# Designing an antibody against ferredoxin

The target is a bacterial ferredoxin: MKVPVIEASDCILCEVCSEVAPSVFQLSDLGYVEIIEMSNYPENEINEAIKNCPKDCISWKEEPL

The starting Fv, numbered sequentially along its heavy (H:) and light (L:) chains: VH: QVQLVQSGAEVKKPGSSVKVSCKASGGSINEGIFSWVRQAPGQGLEWMGWIFHVLGNTNYAQKFQGRVIITADESSNTAYMELNSLKSEDTAVYYCAKDELIYNPSGRLTGIGGLAIWGQGTMVTVSS VL: DIVLTQTPLSLPVSLGDQASISCRSSQSLYYPYGPTHLHWYLQKPGQSPKLLIYKVSNRASGVPDRFSGSGSGTDFTLKISRVEAEDLGVYFCSQRDFDADITFGAGTKLELK

Here is the predicted structure of the unmutated complex.
Amino acid sequence: MKVPVIEASDCILCEVCSEVAPSVFQLSDLGYVEIIEMSNYPENEINEAIKNCPKDCISWKEEPL
Amino acid sequence: QVQLVQSGAEVKKPGSSVKVSCKASGGSINEGIFSWVRQAPGQGLEWMGWIFHVLGNTNYAQKFQGRVIITADESSNTAYMELNSLKSEDTAVYYCAKDELIYNPSGRLTGIGGLAIWGQGTMVTVSS
Amino acid sequence: DIVLTQTPLSLPVSLGDQASISCRSSQSLYYPYGPTHLHWYLQKPGQSPKLLIYKVSNRASGVPDRFSGSGSGTDFTLKISRVEAEDLGVYFCSQRDFDADITFGAGTKLELK
């Protein structure tokens, strides 16, 4: 299955991804962006977040089931 | 509440280096972003760089790239700024500052504000 | 680097006056989906800067409601509805851009006539 991944060390904390797809991209207790684990990822919102990330931190990864 | 306490004033010669410390209390150096900002006498504020220590991530202003090193030490809960090859123009008060963490009513972290928590400043004088 | 231009550089007032300070950026700070990272600080004589307004219009904790921020794109404004003695000092706007660089305006000194 296809899952989103983020390279948090490239992130500038602009908060675009968390505004576009707040169920997926949220700040951890330490203040970096993390991806919430779920069974069905909202592809359209995640694709919009990928498109608008200024540092290209977000991508799709194929995971075995 | 998070507090930032900086090391004491320093007098340095041109060509030397200075390392200013910023000890956090009431919060961890691993939480959020810490910036260094300086202010020359009678002048405005100038951002130098930041560190997001838990991620091993730093960002430096172009003007200081190659001269500034920002680090943190988790065991002492302290951030450091080292400025090399000092010139008289580097005479300034140096501040550390931390971004505000923004929480929604349910207590979840939802954003990063501006620099809400500032150290007291460290005067660095560069004179021959 | 994004340049923030503040006007006026000096703003003489009487206590109780309304005050208005402008911050203009050299490039748009608009994000289609995210917040605008434009902030305002007050520095009183002999003190560290204090955050007043974050993300254009949000008052920081403990900041009185006589302070308000507004604006979008390249033009931003801080207003003080009734100036009090503790409001005197130098006001700075700041921004964080797409390269995570922070810049400050040159400051506006709010002082008594």

All structures and effects described here come from computer modelling and, though plausible, have not been checked by experiment.

## H:E31Q

H:Glu31, in CDR-H1, only grazes target Leu30. What happens if it becomes an amide?

The mutation is predicted to be advantageous and enters the parent sequence, the best design so far. H:Gln31 packs against Leu30 and hydrogen-bonds to the backbone of target Asp29. Removing a negative charge beside that aspartate probably helps.

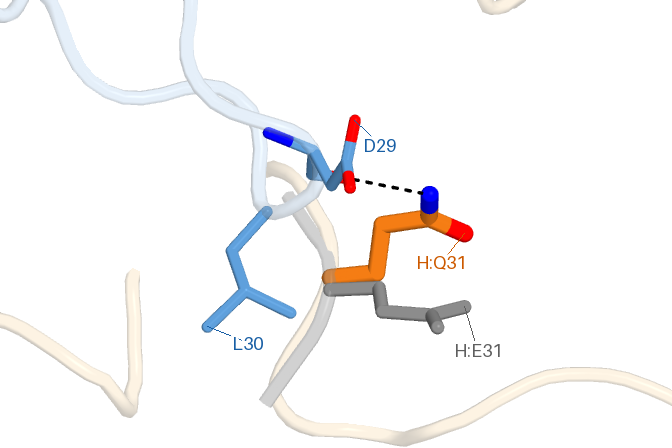
H:E31Q beside target Asp29 and Leu30, with the old side chain gray, the new one orange and the target blue. Here and below, any dashes link polar atoms that lie close in one sampled model; only those that persist from model to model count as bonds in the text.

## H:I112R

In CDR-H3, H:Ile112 rests on target Leu13, and its backbone bonds to target Glu15. How does arginine fare here?

The predicted effect is negative, so isoleucine stays. Both contacts persist, but no salt bridge forms. An unpaired charge may sit poorly against leucine.

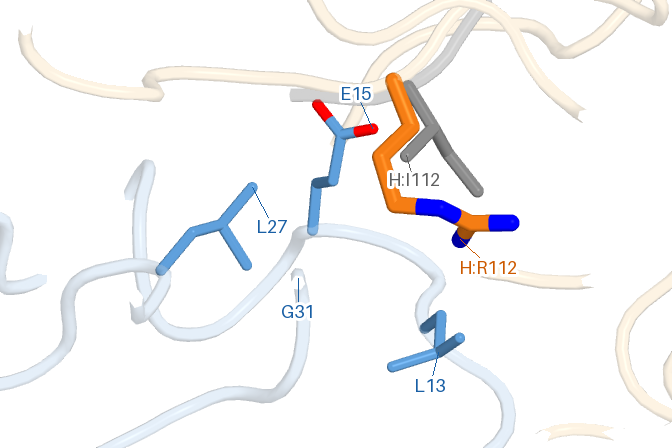
H:I112R with target Leu13, Glu15, Leu27 and Gly31.

## L:H37M

L:His37, in CDR-L1, hydrogen-bonds to the backbone of target Cys14. What does methionine do in its place?

It is predicted to be advantageous and is kept. L:Met37 gives up that bond and packs against target Glu15, while H:Asn57 and L:Gly34 gain bonds to target Cys11 and Glu19. The flexible side chain may let neighbouring loops settle closer.

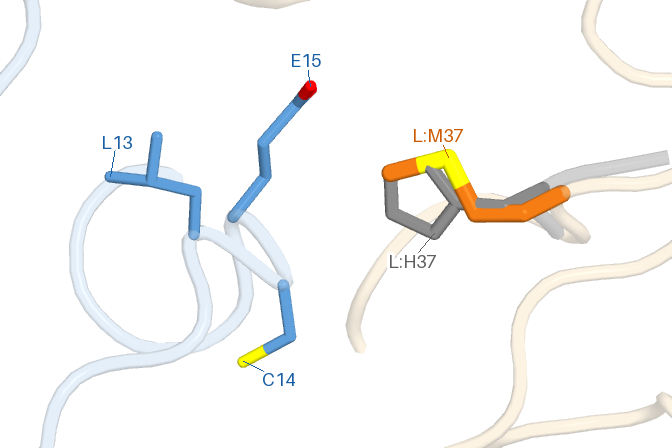
L:H37M with target Leu13, Cys14 and Glu15.

## H:R108T + L:F98M

H:Arg108 (CDR-H3) hydrogen-bonds to target Gln26, and L:Phe98 (CDR-L3) covers target Cys14, Val16 and Pro54. What follows from replacing both?

The pair is predicted to be tolerated, without displacing the parent sequence. Threonine makes no lasting contact, while methionine covers the same three residues. The Gln26 bond may therefore be dispensable.

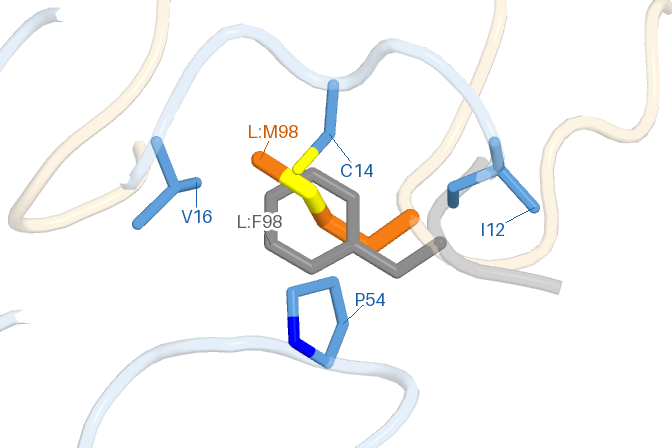
L:F98M with target Ile12, Cys14, Val16 and Pro54.

## H:F52Y

H:Phe52, in CDR-H2, lies against target Leu13, Gly31 and Tyr32. What does adding a hydroxyl do?

The predicted effect is strongly negative, and phenylalanine stays. Tyrosine bonds to the backbone of Gly31 and Tyr32 but no longer packs on Gly31. Those bonds perhaps fail to repay the cost of burying a polar group in a snug site.

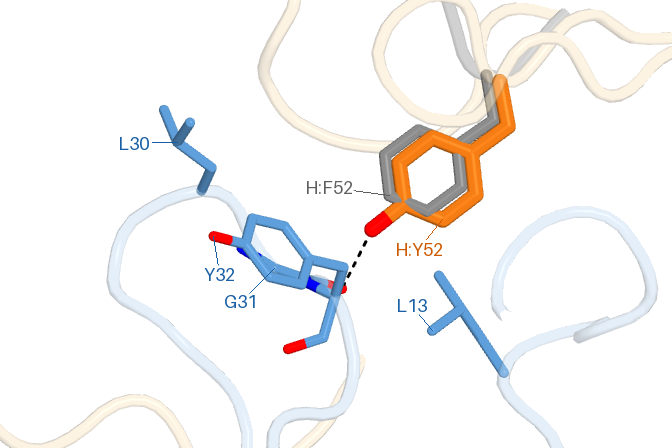
H:F52Y with target Leu13, Leu30, Gly31 and Tyr32.

## H:L55W + L:D97V

H:Leu55 (CDR-H2) contacts target Ala8 and Tyr32, while L:Asp97 (CDR-L3) skims target Ile12. How do tryptophan and valine compare?

This variant is predicted to be damaging and is dropped. Tryptophan reaches no new partners, valine has no stable contact, and L:Gly34 loses its bond to target Glu19 despite gains elsewhere. Either mutation could be responsible.

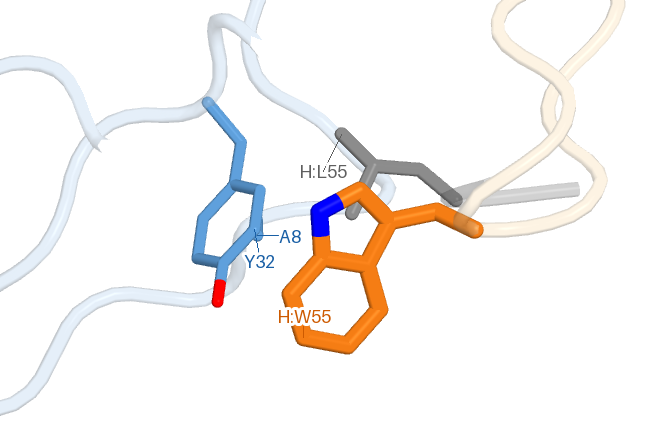
H:L55W with target Ala8 and Tyr32.

## H:I33A + L:P35K

H:Ile33 (CDR-H1) touches target Leu13, and L:Pro35 (CDR-L1) touches target Glu15. What comes of shortening one and charging the other?

The predicted effect is negative, so neither is kept. Lysine forms a salt bridge with target Glu19, but alanine lets go of Leu13, and L:Tyr33 stops packing on target Glu48 and Asn52. The lost packing plausibly outweighs the charge pair.

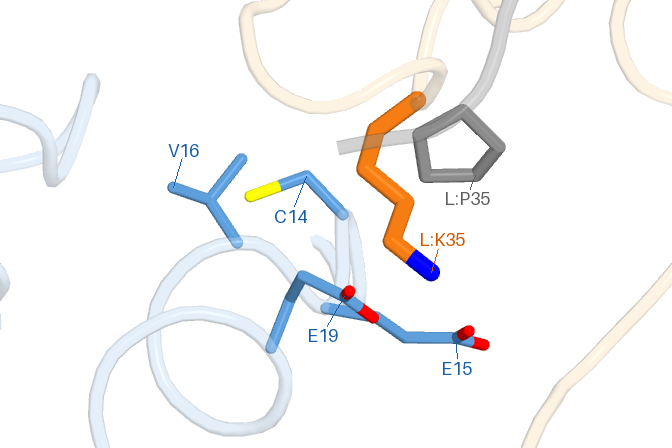
L:P35K with target Cys14, Glu15, Val16 and Glu19.

## L:G34D + L:M37L

In CDR-L1, the backbone of L:Gly34 bonds to target Glu19, and L:Met37 meets target Glu15. How does the loop respond to aspartate and leucine?

The pair is predicted to be severely damaging and is discarded. The model finds no reliable docking arrangement, so contacts cannot explain the result. Aspartate might repel the glutamates, or the loop might need glycine's flexibility.

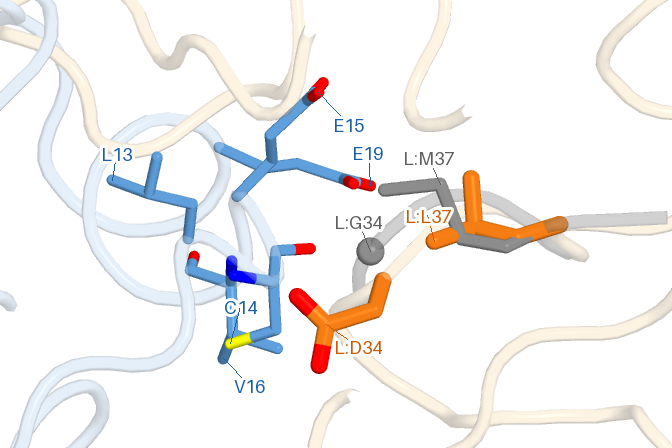
L:G34D + L:M37L overlaid on the earlier pose, with target Cys14, Glu15 and Glu19.

## H:L109F + L:G34K

H:Leu109 (CDR-H3) leans on target Leu27, and L:Gly34 bonds to target Glu19. What if they become phenylalanine and lysine?

The predicted effect is again strongly negative, with no trustworthy placement, and the parent sequence stands. Opposite charges at L:34 have now both fared badly, suggesting a need for glycine, although each came with a second mutation.

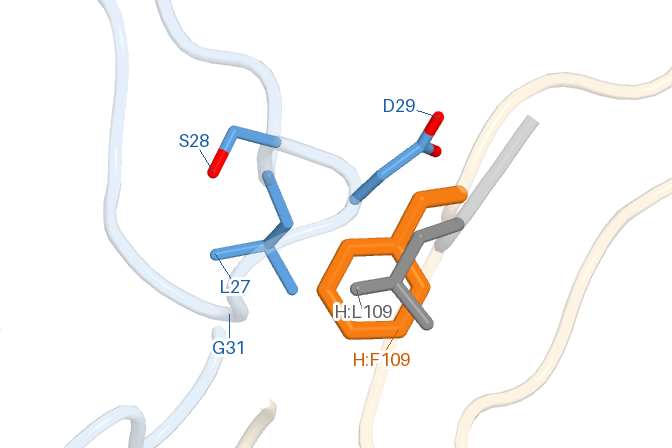
H:L109F with target Leu27, Ser28, Asp29 and Gly31.

## H:L55I + H:I112Y

H:Leu55 sits against target Ala8 and Tyr32, while H:Ile112 contacts target Leu13 and Glu15. How do isoleucine and tyrosine perform?

Together they are predicted to be advantageous, and both join the parent sequence. H:Ile55 keeps the same partners. H:Tyr112 keeps its own, extends to target Leu27 and Gly31, and bonds to the Gly31 backbone. H:Trp50 also gains packing on target Ile12. Tyrosine's reach is a plausible cause, though neither mutation is tested alone.

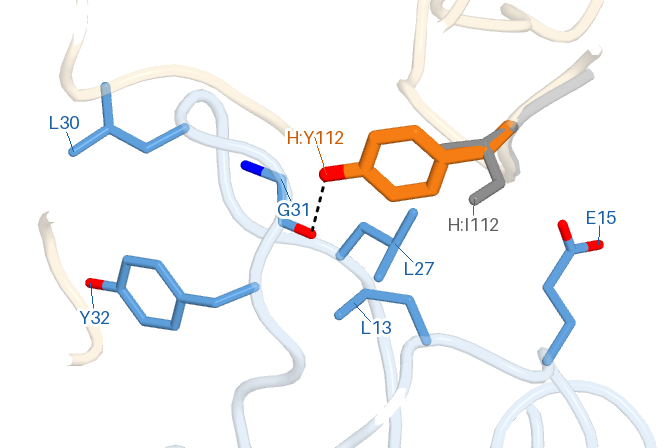
H:I112Y with target Leu13, Glu15, Leu27 and Gly31.

## H:L109W + H:T110F

In CDR-H3, H:Leu109 contacts target Leu27, and H:Thr110 brushes target Glu15 and Leu27. What do two aromatic rings do here?

They are predicted to be highly damaging and are not retained. Tryptophan leaves Leu27 for target Pro22, phenylalanine hardly engages, and packing on target Ile12, Val16 and Tyr32 is reduced. The added bulk probably shifts the binder.

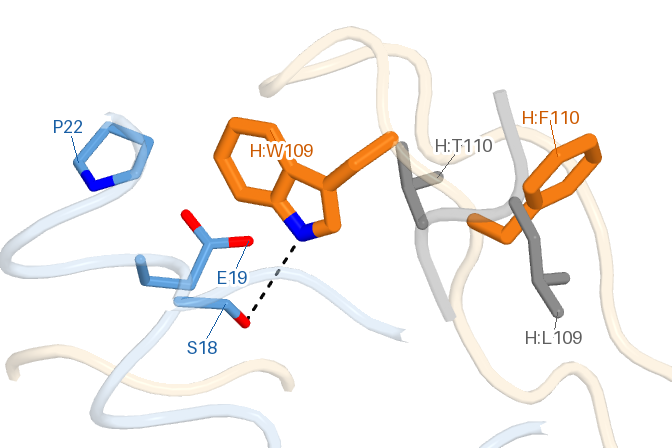
H:L109W + H:T110F, with the old binder overlaid on the new pose, near target Ser18, Glu19 and Pro22.

## H:W50M + L:P35D

H:Trp50 (CDR-H2) covers target Ile12, and L:Pro35 abuts target Glu15. What is the effect of methionine and aspartate?

The predicted effect is strongly negative, leaving the parent sequence unchanged. Methionine loses Ile12, and aspartate lands near target Glu15 and Glu19. Lost packing and charge repulsion may both contribute.

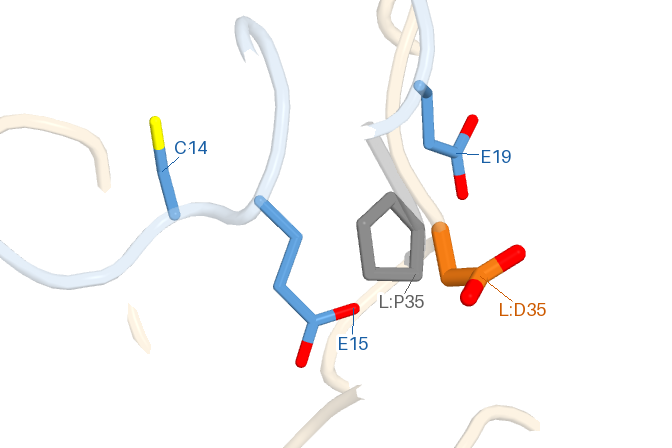
L:P35D with target Cys14, Glu15 and Glu19.

## H:Q31E + H:Y112W

H:Gln31 contacts target Asp29 and Leu30, while H:Tyr112 spans target Leu13, Leu27 and Gly31. What happens with glutamate restored and a larger ring?

This variant is predicted to be damaging and is set aside. Glutamate loses the Asp29 bond, and tryptophan loses both Leu27 and the Gly31 bond. Glutamate already trailed glutamine on its own, so tryptophan's share is uncertain.

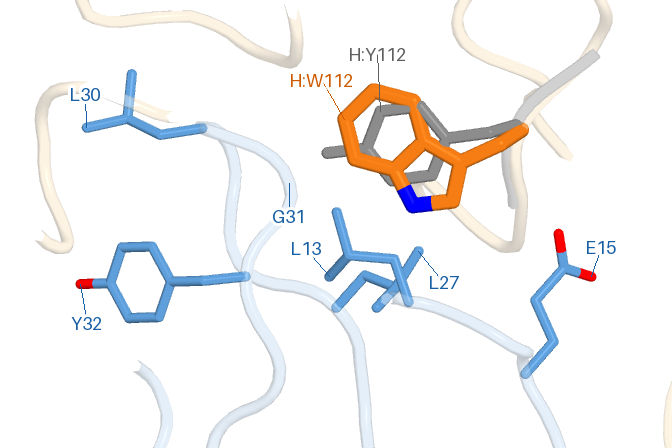
H:Y112W with target Leu13, Glu15, Leu27 and Gly31.

## H:G56Y

H:Gly56, in CDR-H2, is only just within reach of target Ser9. Does a large side chain matter here?

Tyrosine is predicted to be tolerated but is not adopted. H:Asn57 gains a bond to target Ala8, yet the ring itself scarcely meets Ser9 and probably faces solvent.

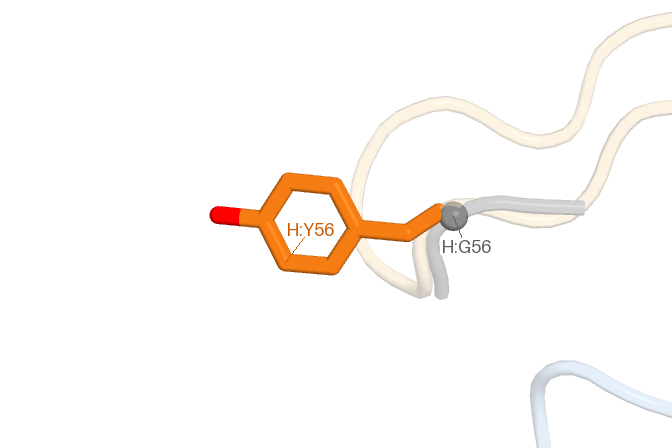
H:G56Y, with no target residue close enough to draw.

## H:T110P

H:Thr110 lightly touches target Glu15 and Leu27. How does proline affect this part of CDR-H3?

The predicted effect is negative, so threonine remains. Proline makes little contact, and neighbouring H:Leu109 moves from Leu27 to target Pro22. Its rigid backbone likely reshapes the loop.

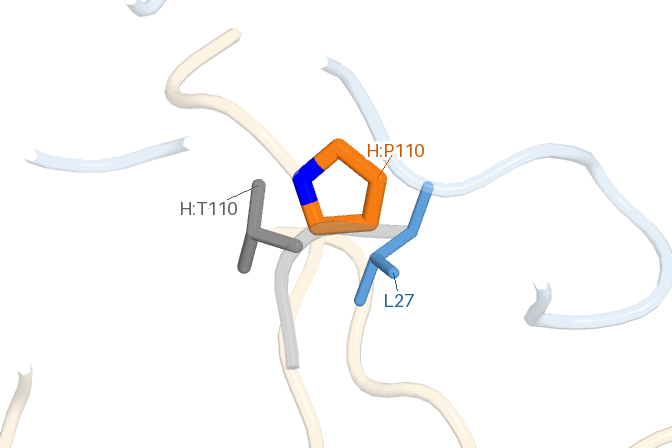
H:T110P beside target Leu27.

## L:D99S

L:Asp99, in CDR-L3, has only a glancing contact with target Ile12. What does removing its charge do?

The predicted effect is neutral, and the parent sequence is retained. Serine has no consistent target contact, suggesting a peripheral position.

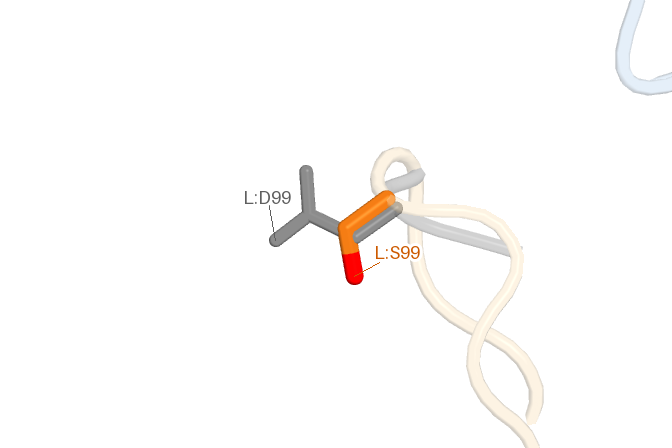
L:D99S, with no target residue near enough to show.

## What this target wants from a binder

The best design carries H:E31Q + H:L55I + H:I112Y + L:H37M. It is predicted to be far better than the start, with a confidently modelled interface.

Its sequence is: VH: QVQLVQSGAEVKKPGSSVKVSCKASGGSINQGIFSWVRQAPGQGLEWMGWIFHVIGNTNYAQKFQGRVIITADESSNTAYMELNSLKSEDTAVYYCAKDELIYNPSGRLTGYGGLAIWGQGTMVTVSS VL: DIVLTQTPLSLPVSLGDQASISCRSSQSLYYPYGPTMLHWYLQKPGQSPKLLIYKVSNRASGVPDRFSGSGSGTDFTLKISRVEAEDLGVYFCSQRDFDADITFGAGTKLELK

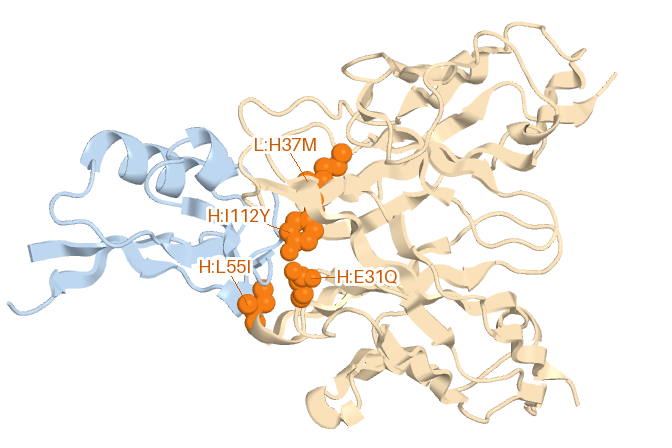
The final complex, with the target pale blue, the binder pale orange and the mutated side chains as orange spheres.

The predictions favor nonpolar cover for the target's loops: H:Ile33, H:Phe52 and H:Tyr112 around Leu13, H:Trp50 on Ile12, and H:Ile55 on Ala8 and Tyr32. On the target's Leu27 they favor H:Leu109, and over its Cys14, Val16 and Pro54 either phenylalanine or methionine at L:98.

They also favor a neutral amide at H:31 beside target Asp29 and flexible methionine at L:37. L:Gly34 and L:Pro35 appear worth keeping near target Glu15 and Glu19, though they are only changed in paired variants. L:Tyr33 on target Glu48 and the L:Lys55 salt bridge to Glu15 belong to the modelled interface but are untested.

The predictions argue against acidic side chains near the target's own acids, a hydroxyl at H:52, arginine at H:112, and aromatic bulk at H:109–110 or proline at H:110. A new hydrogen bond or salt bridge appears most useful when the existing packing survives.